A binder for this site on a putative MarR family transcriptional regulator from Gordonia faces a mixed chemical problem: nonpolar valine and leucine side chains lie among arginines, histidines and small polar groups, on helices and adjoining loops. The starting design is a helical minibinder of 89 residues. All structures and binding outcomes described here come from computation, and none has been measured.

Target sequence: MTDDNSEKIVHALRAVVVRLHLAASEFGQTTGLHPTDIRALILLLDDERGGRVSTPSDLAGRLGLNSASTTALLDRLEGSDFIRRNPHATDRRKVVVSITPHAVNVGQEFFGPTITRLTAALGDYSADETAAVARFLGDVDSIIG

Starting binder sequence: SSESDMSDEERERYRRFVKIYKSDAKFYLEEYADNNGYGDDDDDDDDDLNDLVSIINKILNAMEEALERGDADELIELMDILLYVMYMR

Structure prediction before any mutation:
Amino acid sequence: MTDDNSEKIVHALRAVVVRLHLAASEFGQTTGLHPTDIRALILLLDDERGGRVSTPSDLAGRLGLNSASTTALLDRLEGSDFIRRNPHATDRRKVVVSITPHAVNVGQEFFGPTITRLTAALGDYSADETAAVARFLGDVDSIIG
Amino acid sequence: SSESDMSDEERERYRRFVKIYKSDAKFYLEEYADNNGYGDDDDDDDDDLNDLVSIINKILNAMEEALERGDADELIELMDILLYVMYMR
Repeated sequence: MTDDNSEKIVHALRAVVVRLHLAASEFGQTTGLHPTDIRALILLLDDERGGRVSTPSDLAGRLGLNSASTTALLDRLEGSDFIRRNPHATDRRKVVVSITPHAVNVGQEFFGPTITRLTAALGDYSADETAAVARFLGDVDSIIG
Repeated sequence: SSESDMSDEERERYRRFVKIYKSDAKFYLEEYADNNGYGDDDDDDDDDLNDLVSIINKILNAMEEALERGDADELIELMDILLYVMYMR
């Protein structure tokens, strides 16, 4: 049975979360970004990868910020050339928020080597093992949710 | 215990971790106050903010004490608790 391994995996996940937070915080200190700025950039990257459009209102809701705090965050990110605000394609009163190439480049420079090493480590796994890991991480995402 | 004699490199690494978490907690509290409209309007109605500040400061103090003892396991556990308080509540 795998009960002992299950406990070890859940405990290891907690430690990994702490270490990932440290890495993100170090990135923020290096770039001058606030922790909430980094969360916003991650959400914007996810929207872009998923083919979704990001708006200030949607971002505010997902970050738990009021309107003034959201405006301050977007002003800060645009001032650092990490985002752009553009008119919506079919409704010029609506604003679309997107990640700039500068933000992608800075993020890749900082996190890229780690992502490459993790991807290479997964290359040692069988297809069944990789699928099981992906399923577990999906389950974690759903449970926390 | 034996962790109080950890290498200088290990102790410096954990000192850096504590410094990072203190900085993040300070920013979190400032943003929480701003986002929820806390200020000088009426200081007696800020019990929720005061409770949050008190809890976070207790965790940060415990982290400094664990760092002084070289107790890495307690530091990781306290950091996990701090993340829960800030982002998972």

Each variant is built on, and compared with, the best design so far, called the incumbent. Mutated residues always belong to the binder.

Asp80 to Phe, in helix 3, greatly increases predicted affinity. The aspartate forms a salt bridge with target Arg14, whereas the ring packs against both Arg14 and Val17, and binder Leu83 also gains contact with Val17. Covering the valine and the arginine's hydrocarbon stem is probably worth more than the ion pair. This variant becomes the incumbent.

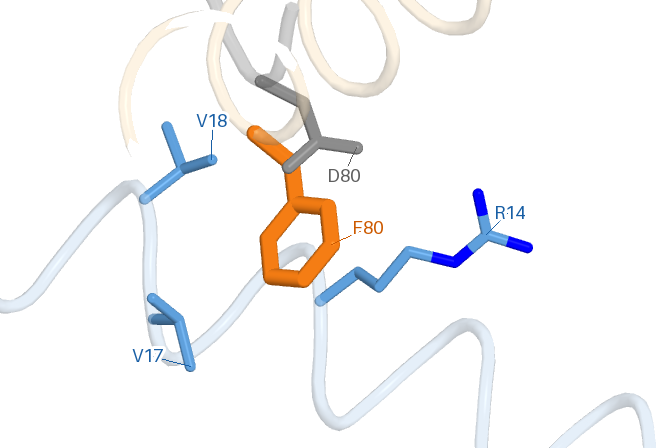
Asp80 to Phe beside target Arg14, Val17 and Val18, with the old side chain gray, the new one orange and target residues blue. In every panel, a dashed line is a polar contact in that particular model; the text counts only contacts that most of the models share.

Glu77 to Val, a turn earlier in helix 3, ranks worse and is dropped. Both side chains only graze target Arg14, so direct contacts explain little. Removing a negative charge near the arginine may be the cost.

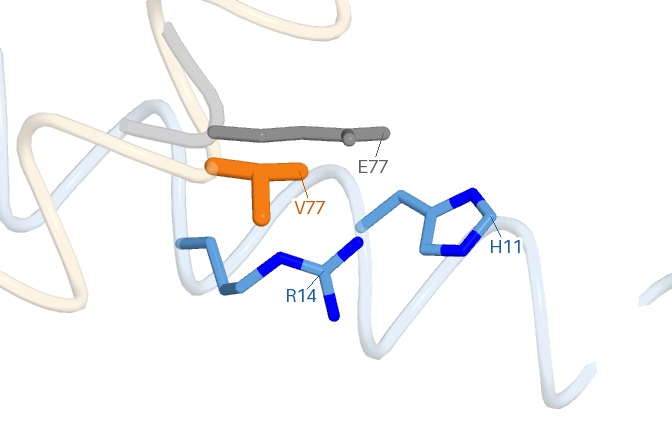
Glu77 to Val, with target His11 and Arg14.

Phe17 to Asp, in helix 1, has a positive predicted effect and is carried forward. Either residue lies against target Leu22, which leaves the gain unexplained by contacts. A carboxylate might suit the surroundings because target Arg19 is nearby, although no salt bridge appears.

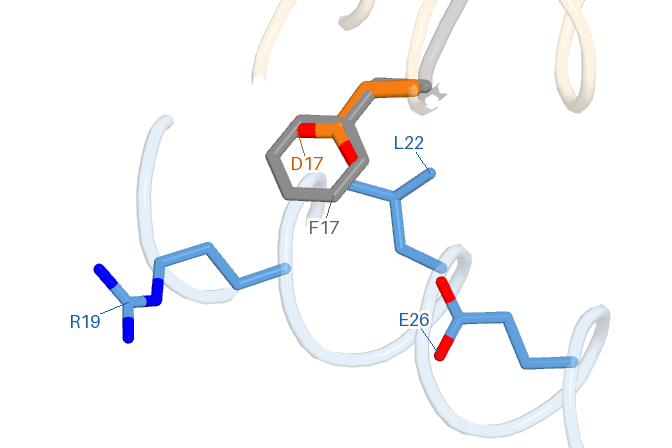
Phe17 to Asp, with target Arg19, Leu22 and Glu26.

Asp24 to Glu, also in helix 1, is predicted to be harmful. The longer acid keeps the hydrogen bonds to target His21 and Ser25 and adds packing against His21 and Pro35. The shorter aspartate, which stays, may make the same bonds with less strain or less loss of flexibility.

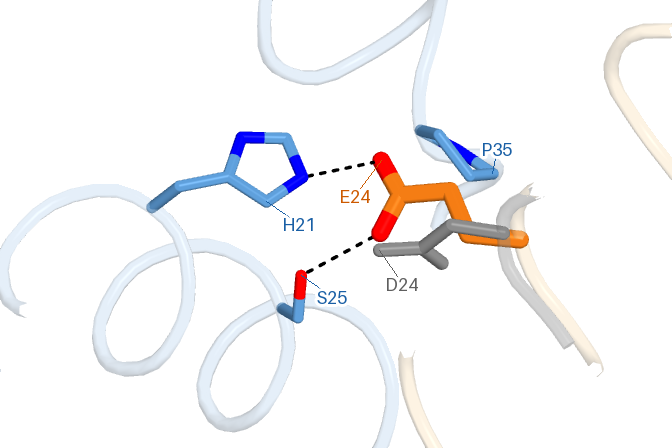
Asp24 to Glu, with target His21, Ser25 and Pro35.

Ile76 to Trp together with Leu83 to Phe, both in helix 3, decreases predicted affinity. Position 76 trades target Ala15 for Val18 and Arg19, while position 83 still rests on Val17 and His21. Binder Asp24 and Phe80 gain packing, but binder Tyr21 loses its hydrogen bond to the backbone of target Val18. The added bulk may disturb the fit, though neither mutation can be singled out, and both are discarded.

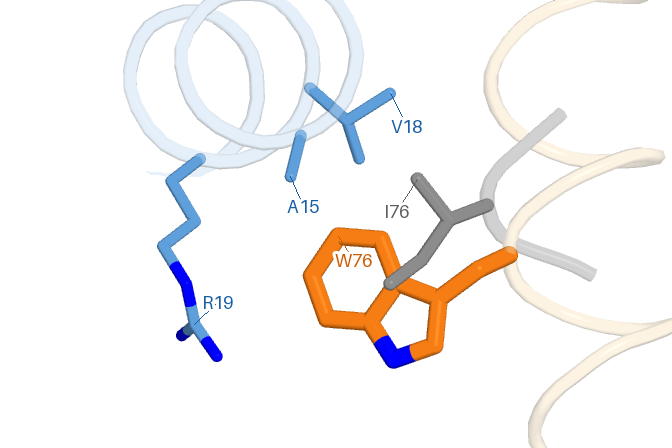
Ile76 to Trp, with target Ala15, Val18 and Arg19.

Ile20 to Lys with Phe27 to Tyr, both in helix 1, ranks far worse, and the pair is set aside. Isoleucine packs against target Leu22, but lysine merely brushes Leu22, Ser25 and Gln29. Tyr27 retains the ring's contacts with target His34 and Pro35 and adds a hydrogen bond to His34, while binder Glu31 loses its bond to target Thr36. Uncovering Leu22 is a plausible cause, although this variant does not isolate it.

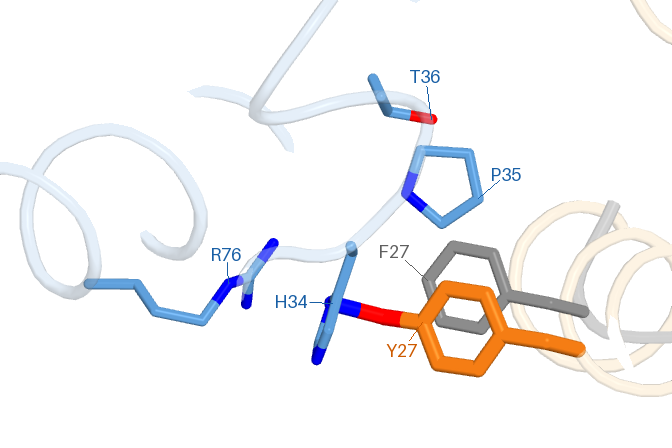
Phe27 to Tyr, with target His34, Pro35, Thr36 and Arg76.

Ser23 to Pro in helix 1, combined with Glu77 to Thr, is predicted to destabilize the complex strongly. Position 23 has no persistent target contact in either form, but proline tends to disrupt a helix. Glu77 forms a salt bridge with target Arg14 in the current incumbent, and threonine hardly reaches that residue. The binder also shifts on the target. Either mutation could be responsible, and neither is kept.

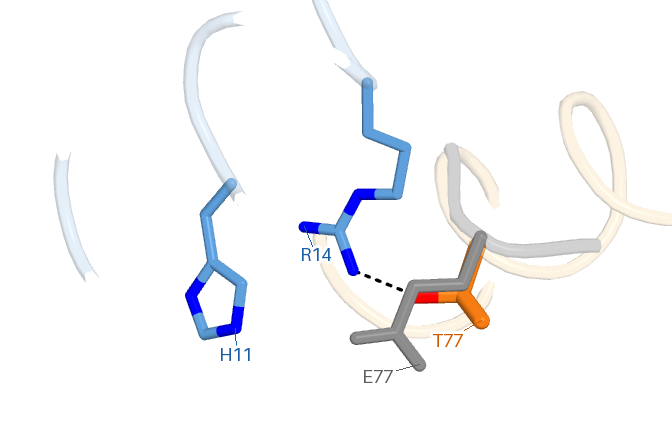
Glu77 to Thr, with target His11 and Arg14.

Phe80 to Val greatly decreases predicted affinity. Valine still meets target Arg14 but no longer packs against Val17. Binder Leu83 loses Val17 too, and binder Asp24 loses its hydrogen bond to target His21. Nonpolar character alone thus seems insufficient without the reach of the ring, and Phe80 remains.

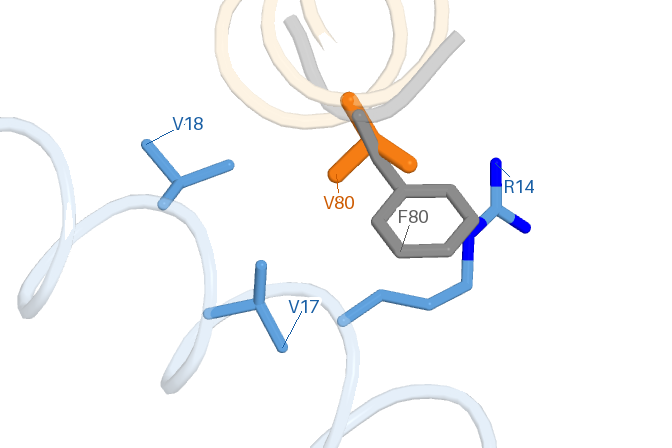
Phe80 to Val, with target Arg14, Val17 and Val18.

Glu77 to Asp is predicted to be harmless, but brings no gain and is not adopted. The salt bridge with target Arg14 gives way to glancing contacts with His11 and Arg14. Since valine ranks worse here and aspartate does not, nearby negative charge may matter more than a direct ion pair.

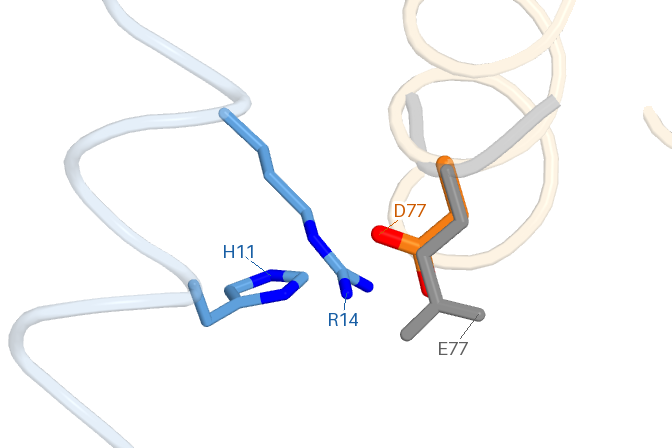
Glu77 to Asp, with target His11 and Arg14.

Tyr87 to Thr, near the end of helix 3, has a large negative predicted effect. The tyrosine lies against target His21 and Arg39, both of which have flat groups suited to an aromatic partner. Threonine keeps only a faint contact with Arg39 and is probably too short to cover them. The incumbent retains Tyr87.

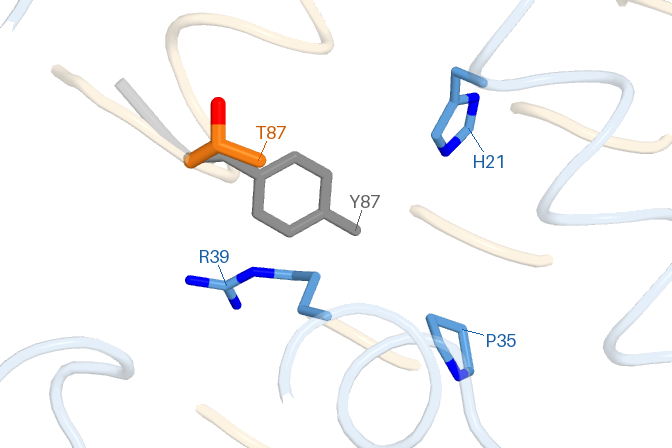
Tyr87 to Thr, with target His21, Pro35 and Arg39.

Glu77 to Tyr with Met79 to Leu, both in helix 3, ranks much worse and is rejected. Tyrosine replaces the salt bridge to target Arg14 with packing, and leucine contacts target Val18 as methionine does. The result fits a preference for an acid at 77, but the altered shape at 79 may also contribute.

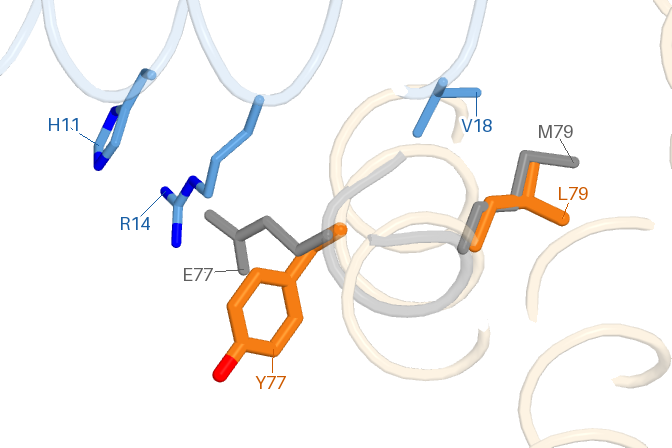
Glu77 to Tyr and Met79 to Leu, with target His11, Arg14 and Val18.

Glu31 to Asp, in helix 1, is predicted to destabilize the complex. The shorter side chain still hydrogen bonds to target Thr36 but stops packing against it. Elsewhere, binder Tyr14 gains a hydrogen bond to target Arg19, and binder Asp24 loses one to target His21. Glutamate stays, its extra methylene apparently giving a better fit across this gap.

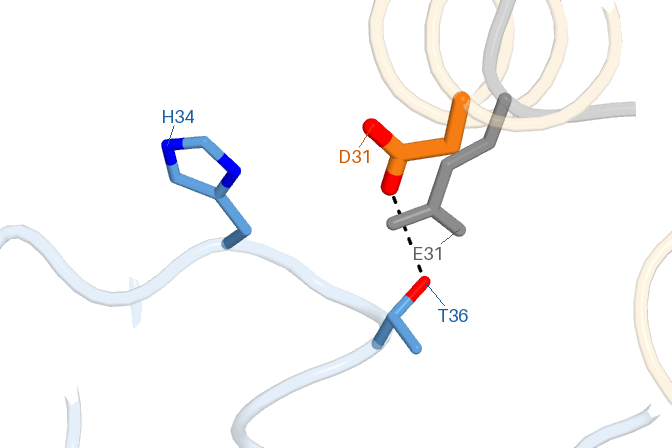
Glu31 to Asp, with target His34 and Thr36.

With Phe27 to His, predicted affinity decreases. Phenylalanine rests on target His34 and Pro35, whereas histidine makes no lasting contact with the target. The more polar ring may favor water over this surface, and it is not retained.

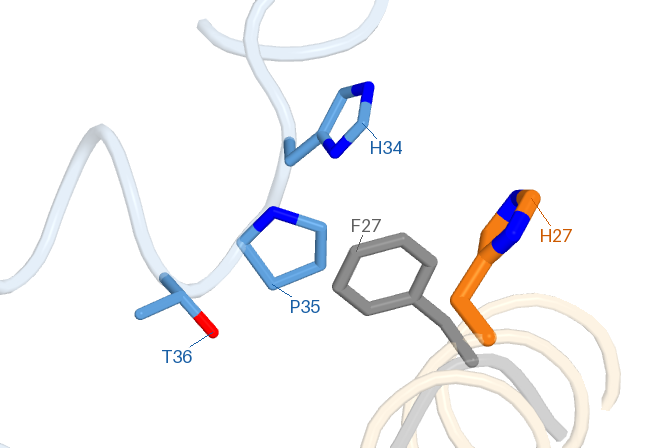
Phe27 to His, with target His34, Pro35 and Thr36.

Phe27 to Val leaves predicted affinity about the same, so the incumbent stands. Valine keeps contact with target His34 but gives up Pro35, which binder Asp24 now touches. Binder Glu31 gains a hydrogen bond to target His34 and a salt bridge with target Arg76. These additions may offset the missing ring, suggesting that position 27 need not be aromatic.

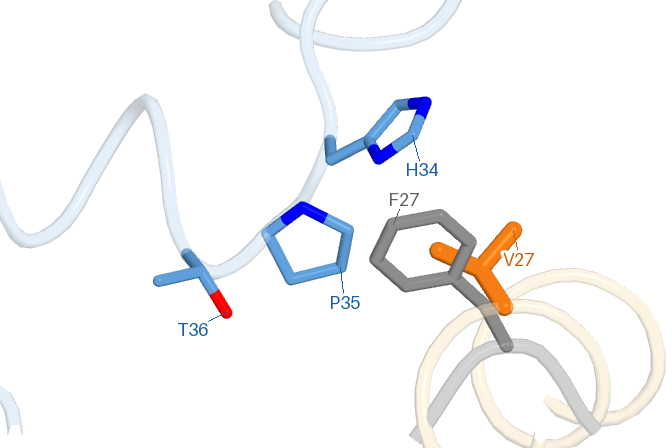
Phe27 to Val, with target His34, Pro35 and Thr36.

Tyr21 to Leu with Phe27 to Tyr, both in helix 1, is predicted to stabilize the complex, and both enter the incumbent. Leu21 keeps only the packing against target Leu22, giving up the tyrosine's contacts with Val18 and His21 and its hydrogen bond to the Val18 backbone. Binder Leu83 also loses target Val17. Tyr27 again hydrogen bonds to target His34 while packing against His34 and Pro35. That bond may help, or leucine may fit more easily, but the credit cannot be divided. Tyr27 is at least compatible with a gain, which casts more suspicion on Lys20 in the earlier pairing.

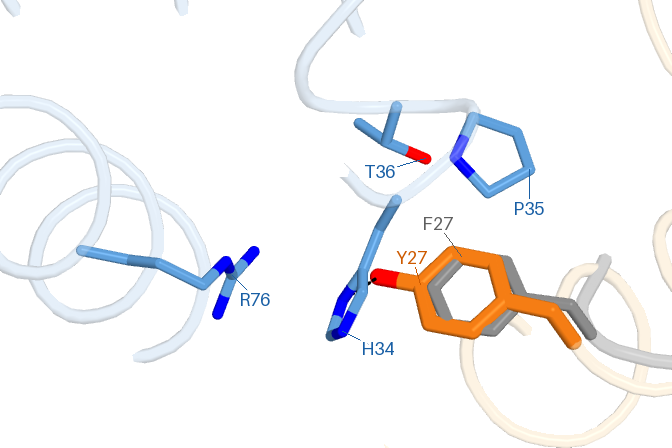
Phe27 to Tyr, with target His34, Pro35, Thr36 and Arg76.

Ile76 to Val has an essentially neutral predicted effect and is not carried forward. Both residues pack against target Ala15, and binder Asn35 gains a hydrogen bond to target Asn66. The additional carbon of isoleucine seems dispensable.

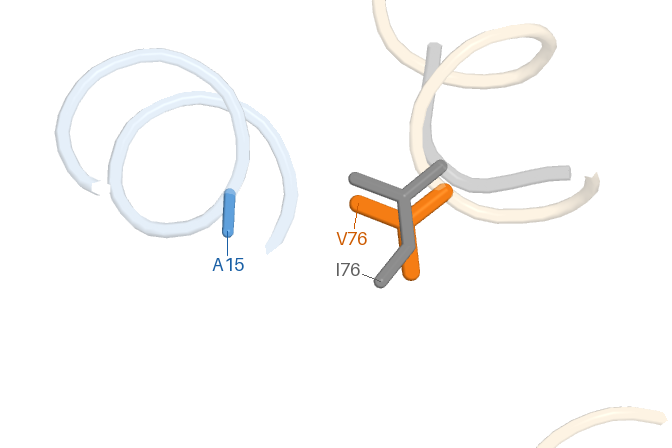
Ile76 to Val, with target Ala15.

Leu83 to Ile ranks about level with the incumbent, which is retained. The two isomers both contact target Val18 and His21, and new packing between binder Met88 and target Ile144 brings no clear benefit. This position appears to accept either branching pattern.

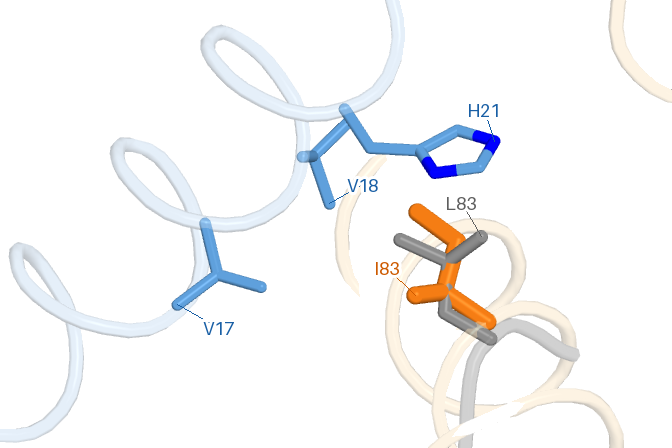
Leu83 to Ile, with target Val17, Val18 and His21.

The best design overall carries Phe17 to Asp, Tyr21 to Leu, Phe27 to Tyr and Asp80 to Phe. It ranks far better than the starting design, and its interface is predicted with confidence.

Final binder sequence: SSESDMSDEERERYRRDVKILKSDAKYYLEEYADNNGYGDDDDDDDDDLNDLVSIINKILNAMEEALERGDADELIELMFILLYVMYMR

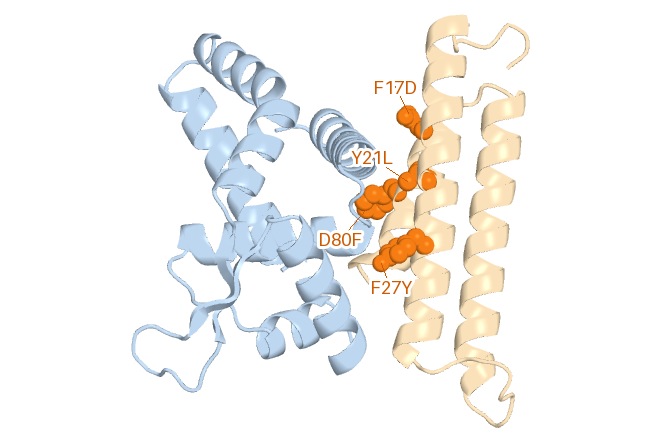
The final complex, with the target pale blue, the binder pale orange and side chains that differ from the start as orange spheres.

On helix 3, the predictions favor large aromatic side chains at 80, over target Arg14 and Val17, and at 87, against target His21 and Arg39. They favor an acid at 77 near target Arg14, and accept medium aliphatic residues at 76 and 83, beside the methionine at 79 that covers target Val18.

On helix 1, they favor Asp17, Ile20 and Leu21 around target Leu22, although the evidence for the latter two comes from paired mutations. Position 27 takes Tyr, Phe or Val against target His34. Acid length matters, with Asp preferred at 24 for target His21 and Ser25, and Glu at 31 for target Thr36. Binder Asn35 hydrogen bonds to target Gly64, Asn66 and Ser69, but its importance is untested.

The predictions argue against small residues at 80 or 87, loss of the charge at 77, and histidine at 27. Less conclusively, they disfavor lysine at 20, proline within helix 1, and aromatic bulk at 76 and 83 together.